The target is a putative bacterial phage head-tail adaptor of the SPP1 family.

Target sequence: MKIKTDDIGFISFNDGVMFFGEIKTLLNTAKKKTGEEFTQKGKLFFKELSARESDVIIANNQGYRLDKKIQTYFRPEVSRKNKVKINNELFDIKSLDSDKKFMYIYLQKVGD

Starting minibinder sequence: GKEEEIEEIRKEQKKIIDKYEKKLKAILKKNGSISPEELKEILQEADKELQEAIEGYDVDDDDDELKDLKRDFRDDLLKIVKKL

Modelled complex:
């Protein structure tokens, strides 16, 4: 029984976890805003990718700064309206591409 | 608690390893060989299945046992490949 094993690599998503969800406005009994809460919808393990020159050009053309580019398995419940938390830092999803197997998520840190 | 959820993930992990070992052996028996591309896709499917299982549990993502479990999973898959 022979198997060619010269380059048996599969992509591992071990660089971290992203929590994705929505920001919920907190209201008191008088309906006045008292704060914001991150409502987690789920989590995905990710591989961090290096930005290509084309990624930076596209980000600049779309008016955002690319702070983190990540790859995950495809999950259709993730949308551009979601916020992302990685290591307790909050990010906006500025762009989201998929190829049926994986997603490529382009993140900008909130407050920068 | 946390210990119970890690134990359940270990059970899922073992089931996934057994499932994909059988799948790989069946392909070899039927076809005589497995291409590197087909093998990579099958291992990727196994990894996806484990990650989907873990996502269903409320465990600390930086838990040392979870990290060891994920590392052991990759090693076990590659060990199966080397035995084939």

All structures and binding outcomes here are computed predictions, and none has been measured in the laboratory.

## Mutant 1

Q: Is the replacement L43->V, in the binder's second helix, likely to make it stickier toward the target?

A: No, it is predicted to be less sticky. Leucine rests against target F10, while valine touches both I8 and F10. However, neighbouring binder Q44 loses its packing on target F10 and I11, and its hydrogen bond moves from the backbone of I11 to that of G9. The shorter, branched side chain may shift how the helix sits. The starting design remains the parent, the best design so far.

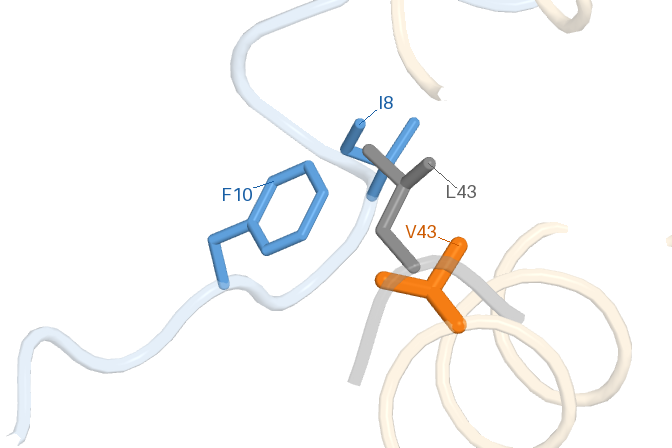
L43->V beside target I8 and F10, with the old side chain gray, the new one orange and target residues blue. Dashes in these pictures mark polar contacts in a single prediction; the text counts only contacts that most of the models share.

## Mutant 2

Q: Is L43->I with E52->D predicted to be affinity-enhancing, affinity-reducing or affinity-neutral?

A: Strongly affinity-reducing, by prediction. In the parent's second helix, L43 meets target F10 and E52 forms a salt bridge with target R75. The mutant cannot be placed reliably on the target, and neither replacement can be blamed individually. Both are dropped.

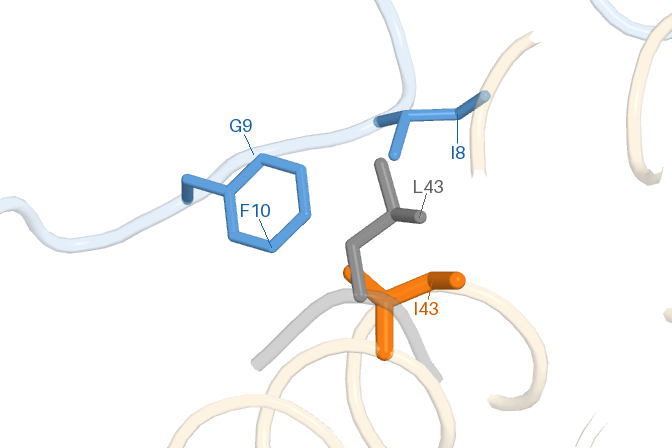
L43->I near target I8, G9 and F10.

## Mutant 3

Q: Is any binding penalty expected from K67->F?

A: None; it is a predicted bonus. This third-helix lysine has no lasting contact, whereas phenylalanine lies against target N14, G16 and F45. Binder L66 also gains contact with target F45, and binder K70 with target N14. The ring probably extends the interface by covering exposed nonpolar surface. K67->F joins the parent.

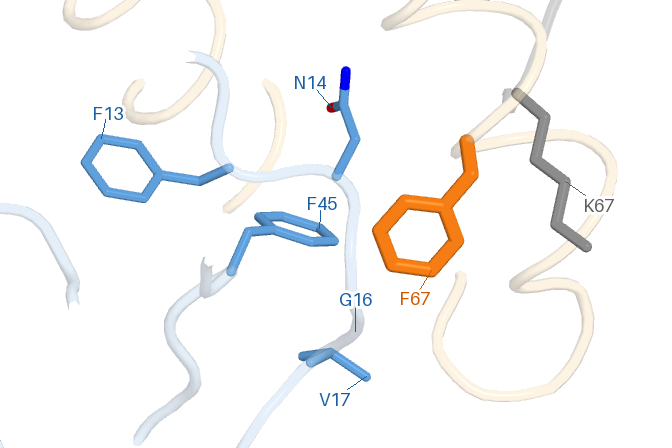
K67->F with target N14, G16 and F45.

## Mutant 4

Q: Does Q51->N weaken predicted binding?

A: Yes, modelled binding falls sharply. From the second helix, glutamine reaches target F45 and Y73. Asparagine keeps the amide but is one carbon shorter. No trustworthy bound arrangement emerges, so contacts cannot show why the shortening is costly in this parent, which stays as it is.

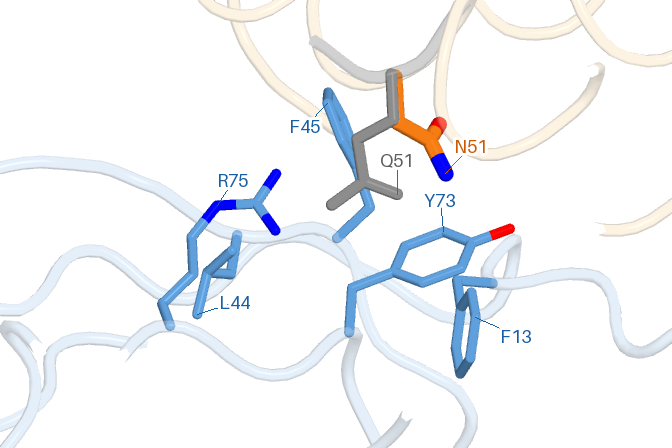
Q51->N overlaid on the parent's pose, near target F45 and Y73.

## Mutant 5

Q: If Y57->V and F67->Q were made, would modelled binding suffer?

A: Yes, it is predicted to suffer badly. Binder loop position 57 keeps its backbone hydrogen bond to target K43. Glutamine at 67 loses the ring's contacts with target N14, G16 and F45, and binder L66 and K70 disengage too. Given mutant 3, losing the ring is a plausible cause, although valine may contribute. The parent stands.

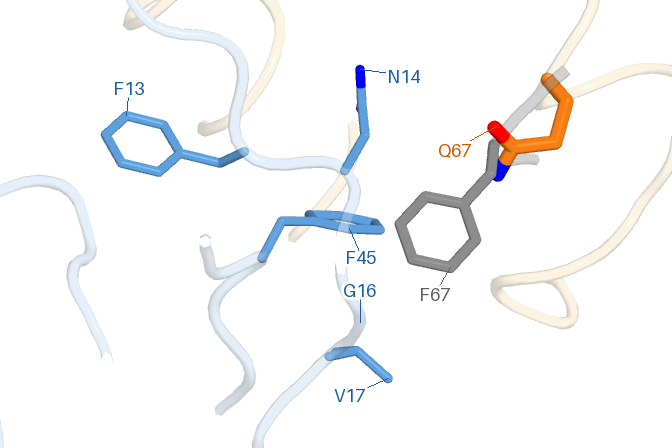
F67->Q with target N14, G16 and F45.

## Mutant 6

Q: Is K70->W likely to make the binder stickier?

A: No, the prediction is far less sticky. This third-helix lysine touches target N14 and F45. Tryptophan keeps only F45, while binder L78 gains target T5. The bulky ring may fit awkwardly, but the contacts hardly explain so large a drop. K70 stays.

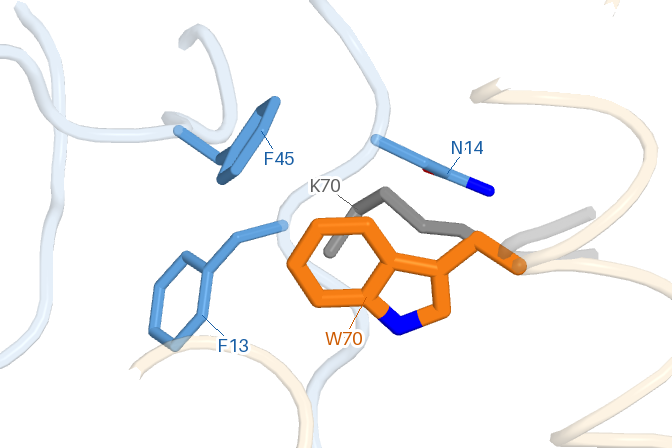
K70->W beside target F13, N14 and F45.

## Mutant 7

Q: Does K48->V with E52->M enhance, reduce or preserve computed affinity?

A: It greatly reduces computed affinity. Both positions lie in the second helix. Valine still touches target Y73, but the backbone hydrogen bonds from binder positions 48 and 44 to that tyrosine disappear. Position 52 only grazes target R75, before and after. Valine, a poor helix former, may disturb the backbone, though its effect is not isolated. Neither replacement is kept.

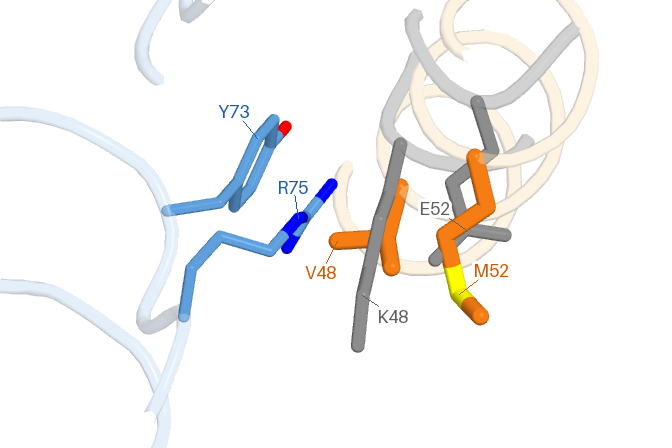
K48->V and E52->M with target Y73 and R75.

## Mutant 8

Q: Any predicted binding penalty from D63->E with L66->F?

A: Essentially none is predicted, and no bonus either. Binder loop position 63 loses a faint contact with target V17, and third-helix position 66 leaves target F45, while binder L78 picks up target T5. The lost contacts may be peripheral, or offset by the new one. The parent is unchanged.

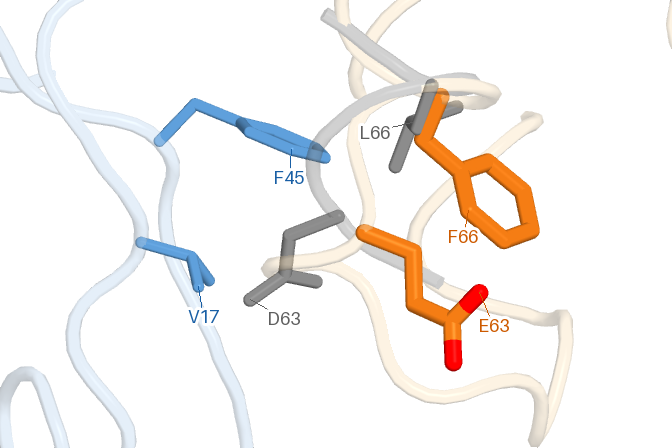
D63->E and L66->F near target V17 and F45.

## Mutant 9

Q: Does E55->K weaken binding in the model?

A: Yes, the predicted loss is large. This second-helix glutamate forms a salt bridge with target R75. Lysine reverses the charge, plausibly turning attraction into repulsion, although the mutant has no dependable structure on the target to confirm it. E55 is retained.

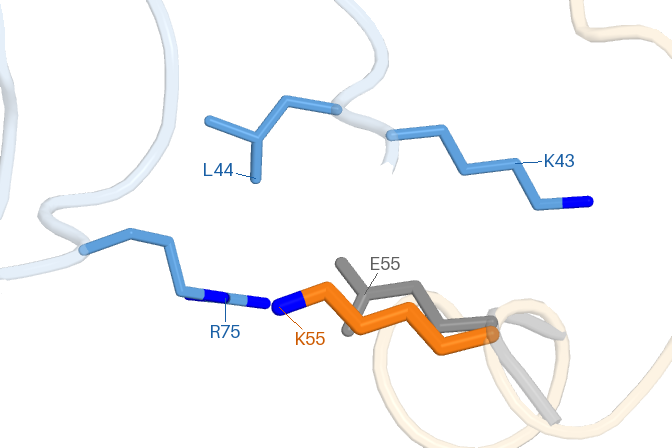
E55->K overlaid on the parent's pose, near target K43, L44 and R75.

## Mutant 10

Q: With L43->I and K82->L, would predicted binding suffer?

A: Yes, severely, according to the prediction. In the parent, L43 contacts target F10 and third-helix K82 contacts target T5. The mutant's placement is uncertain. Isoleucine at 43, shared with mutant 2, is a suspect, but it is never tested alone. Both replacements are discarded.

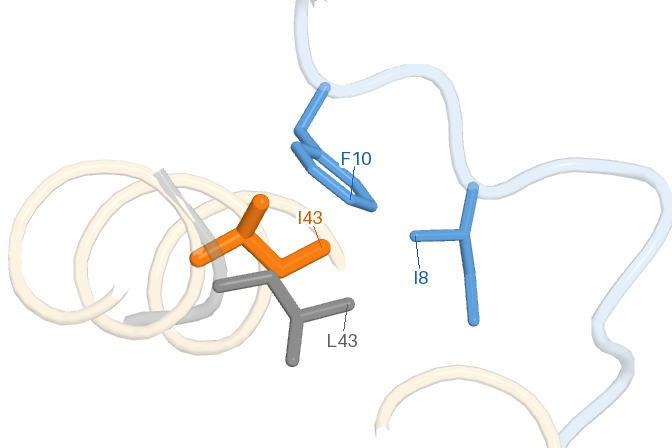
L43->I overlaid on the parent's pose, beside target I8 and F10.

## Mutant 11

Q: Are D18->N and L39->I likely to make the binder stickier?

A: No, predicted binding is about the same. First-helix position 18 has no stable target contact either way. In the second helix, isoleucine keeps leucine's contact with target I8 and adds I3. Binder L78 and L84 also reach target T5 and M1, respectively. Extra contacts at this edge seem to bring little, and the parent stands.

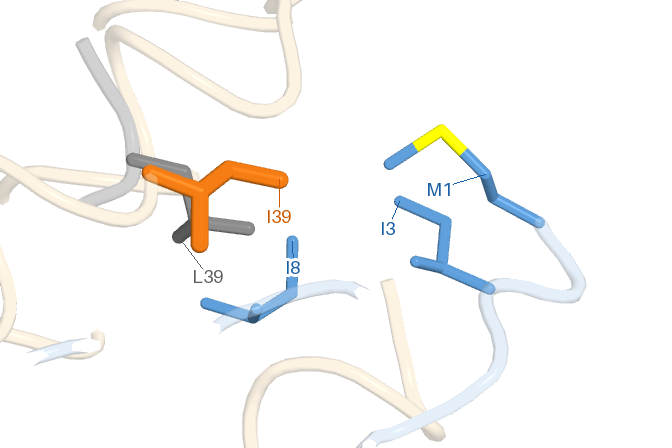
L39->I with target M1, I3 and I8.

## Mutant 12

Q: Is L43->M with D60->E expected to be affinity-enhancing, affinity-reducing or affinity-neutral?

A: Markedly affinity-reducing in the model. The parent sets L43 against target F10 and loop residue D60 against target F19. Both replacements lengthen the side chain while keeping its general character, yet no convincing complex results. Their effects cannot be separated here, and neither is kept.

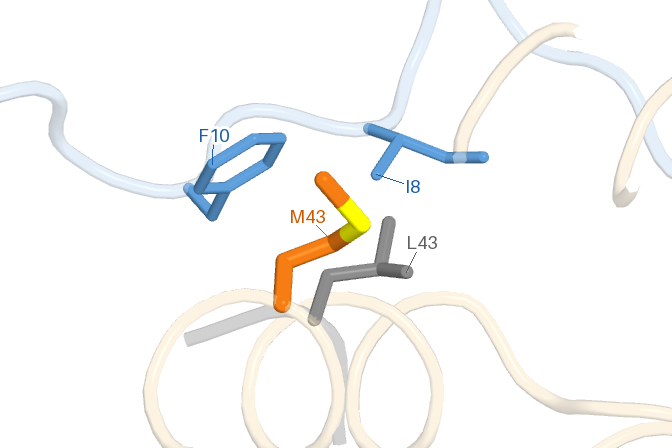
L43->M overlaid on the parent's pose, near target I8 and F10.

## Mutant 13

Q: Any modelled binding penalty from L43->D with Q44->V?

A: Yes, a heavy predicted penalty. Binder L43 covers target F10, while Q44 nestles against target F10, I11 and F102 and hydrogen-bonds to Y73 and the I11 backbone. Aspartate would put charge against a nonpolar ring, and valine's side chain cannot hydrogen-bond. Either could explain why the mutant finds no reliable placement. The parent remains.

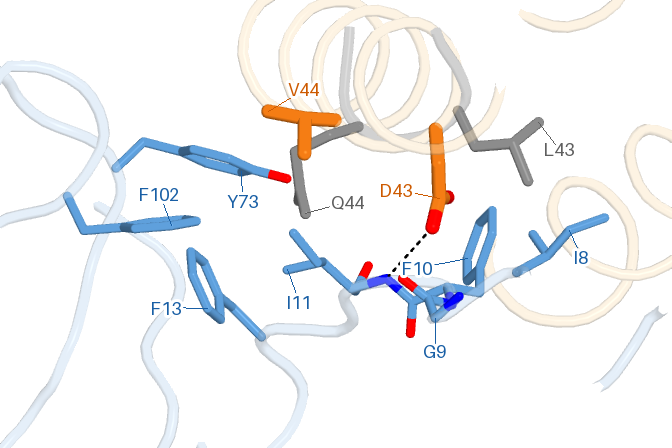
L43->D and Q44->V with target F10, I11, Y73 and F102.

## Mutant 14

Q: Does D47->V weaken computed binding?

A: Yes, it is predicted to be much weaker. This second-helix aspartate touches target F10 and hydrogen-bonds to target Y73. Valine cannot accept that bond, which may be the reason, though its bound geometry is unresolved. D47 stays.

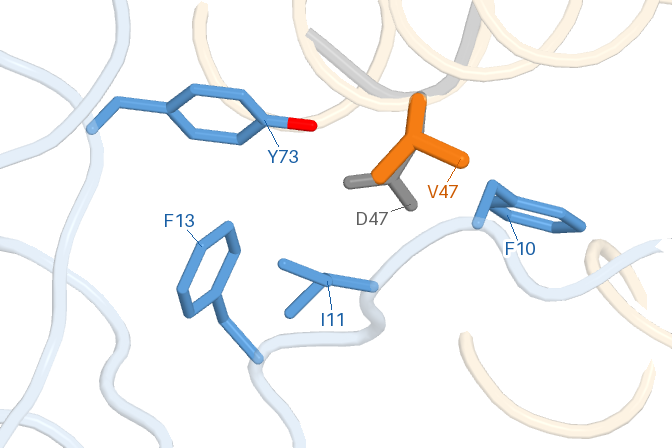
D47->V overlaid on the parent's pose, beside target F10 and Y73.

## Mutant 15

Q: If L43->M were made alone, would modelled binding suffer?

A: Yes, predicted binding suffers greatly. Methionine is hydrophobic, like the leucine lying against target F10, but longer and unbranched, and it yields no credible complex. Together with the valine result, this suggests that shape matters here as well as hydrophobicity. L43 is retained.

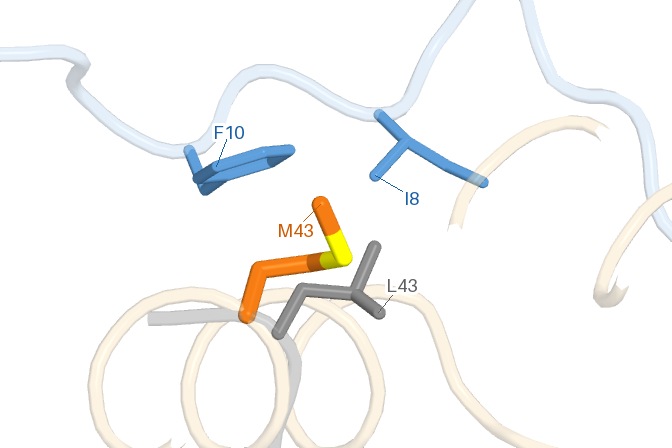
L43->M overlaid on the parent's pose, with target I8 and F10.

## Mutant 16

Q: Are Q51->N and R74->I together likely to make the binder stickier?

A: Yes, it is predicted to be stickier. N51 keeps glutamine's contacts with target F45 and Y73. Third-helix I74 gives up arginine's hydrogen bond to target S12 but stays against F10. Binder D47 gains packing on target Y73, and binder K40 shifts from target F10 to I8, nearing the like-charged K101. Binder K70 and V81 lose target N14 and I3, respectively.

Since Q51->N alone fares so poorly in the same parent, R74->I makes the difference, perhaps by giving target F10 a more nonpolar neighbour. Whether it helps without N51 is untested. Both replacements join the parent.

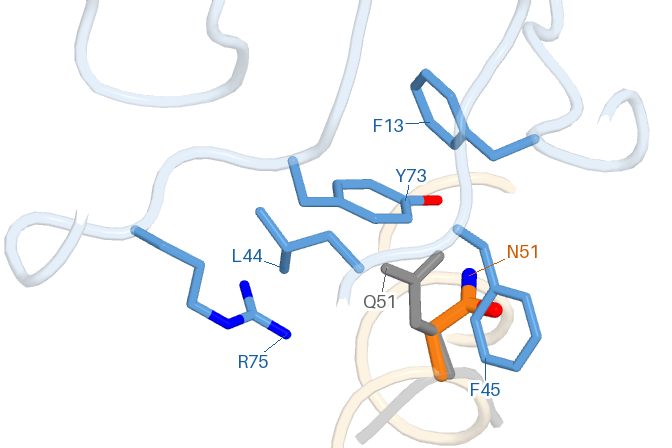
Q51->N with target F45, Y73 and R75.

## Mutant 17

Q: Does I54->W with K70->Q enhance, reduce or preserve predicted affinity?

A: It sharply reduces predicted affinity. Second-helix position 54 still touches target F45. Position 70 leaves that ring to touch target N14 and hydrogen-bond to the F13 backbone. Binder E55 and F67 also lose target F45. Tryptophan may crowd its neighbours away, but either replacement could be responsible. Neither is kept.

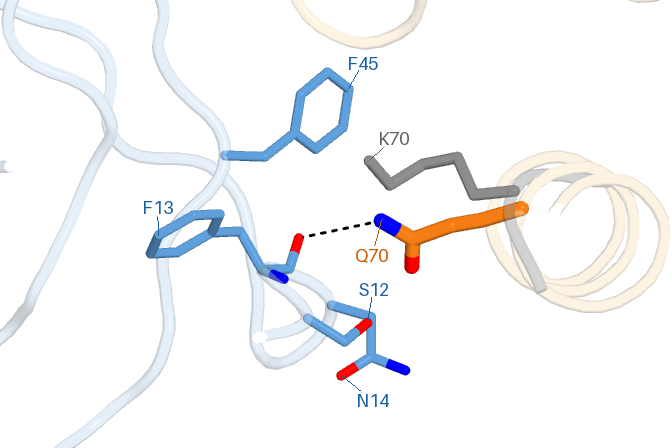
K70->Q near target F13, N14 and F45.

## What this target wants

The best design is mutant 16, carrying Q51->N, K67->F and R74->I, and it is predicted to bind far better than the starting design.

Final sequence: GKEEEIEEIRKEQKKIIDKYEKKLKAILKKNGSISPEELKEILQEADKELNEAIEGYDVDDDDDELFDLKRDFIDDLLKIVKKL

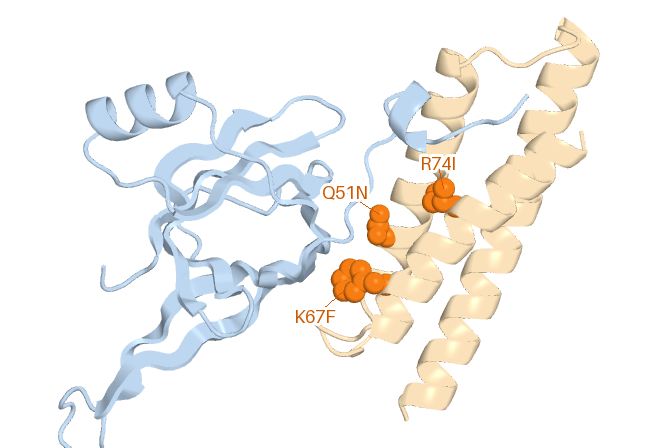
The final complex, with the target pale blue, the binder pale orange and the side chains changed from the start as orange spheres.

The predictions favor a binder whose second and third helices fit closely around target F10, F45 and Y73. Against F10, they favor leucine at binder position 43 and nonpolar I74, the latter tested only alongside N51. Around F45, they favor an aromatic ring at binder position 67, with I54 and K70 left in place.

For polar contacts, the predictions favor keeping binder Q44 and D47 as hydrogen-bond partners for target Y73, along with the backbone bond from binder K48, and acidic E55 opposite target R75. They disfavor reshaping binder L43, putting valine among the partners of target Y73, reversing the charge at binder position 55 and bringing tryptophan against target F45, though some of that evidence comes from paired replacements.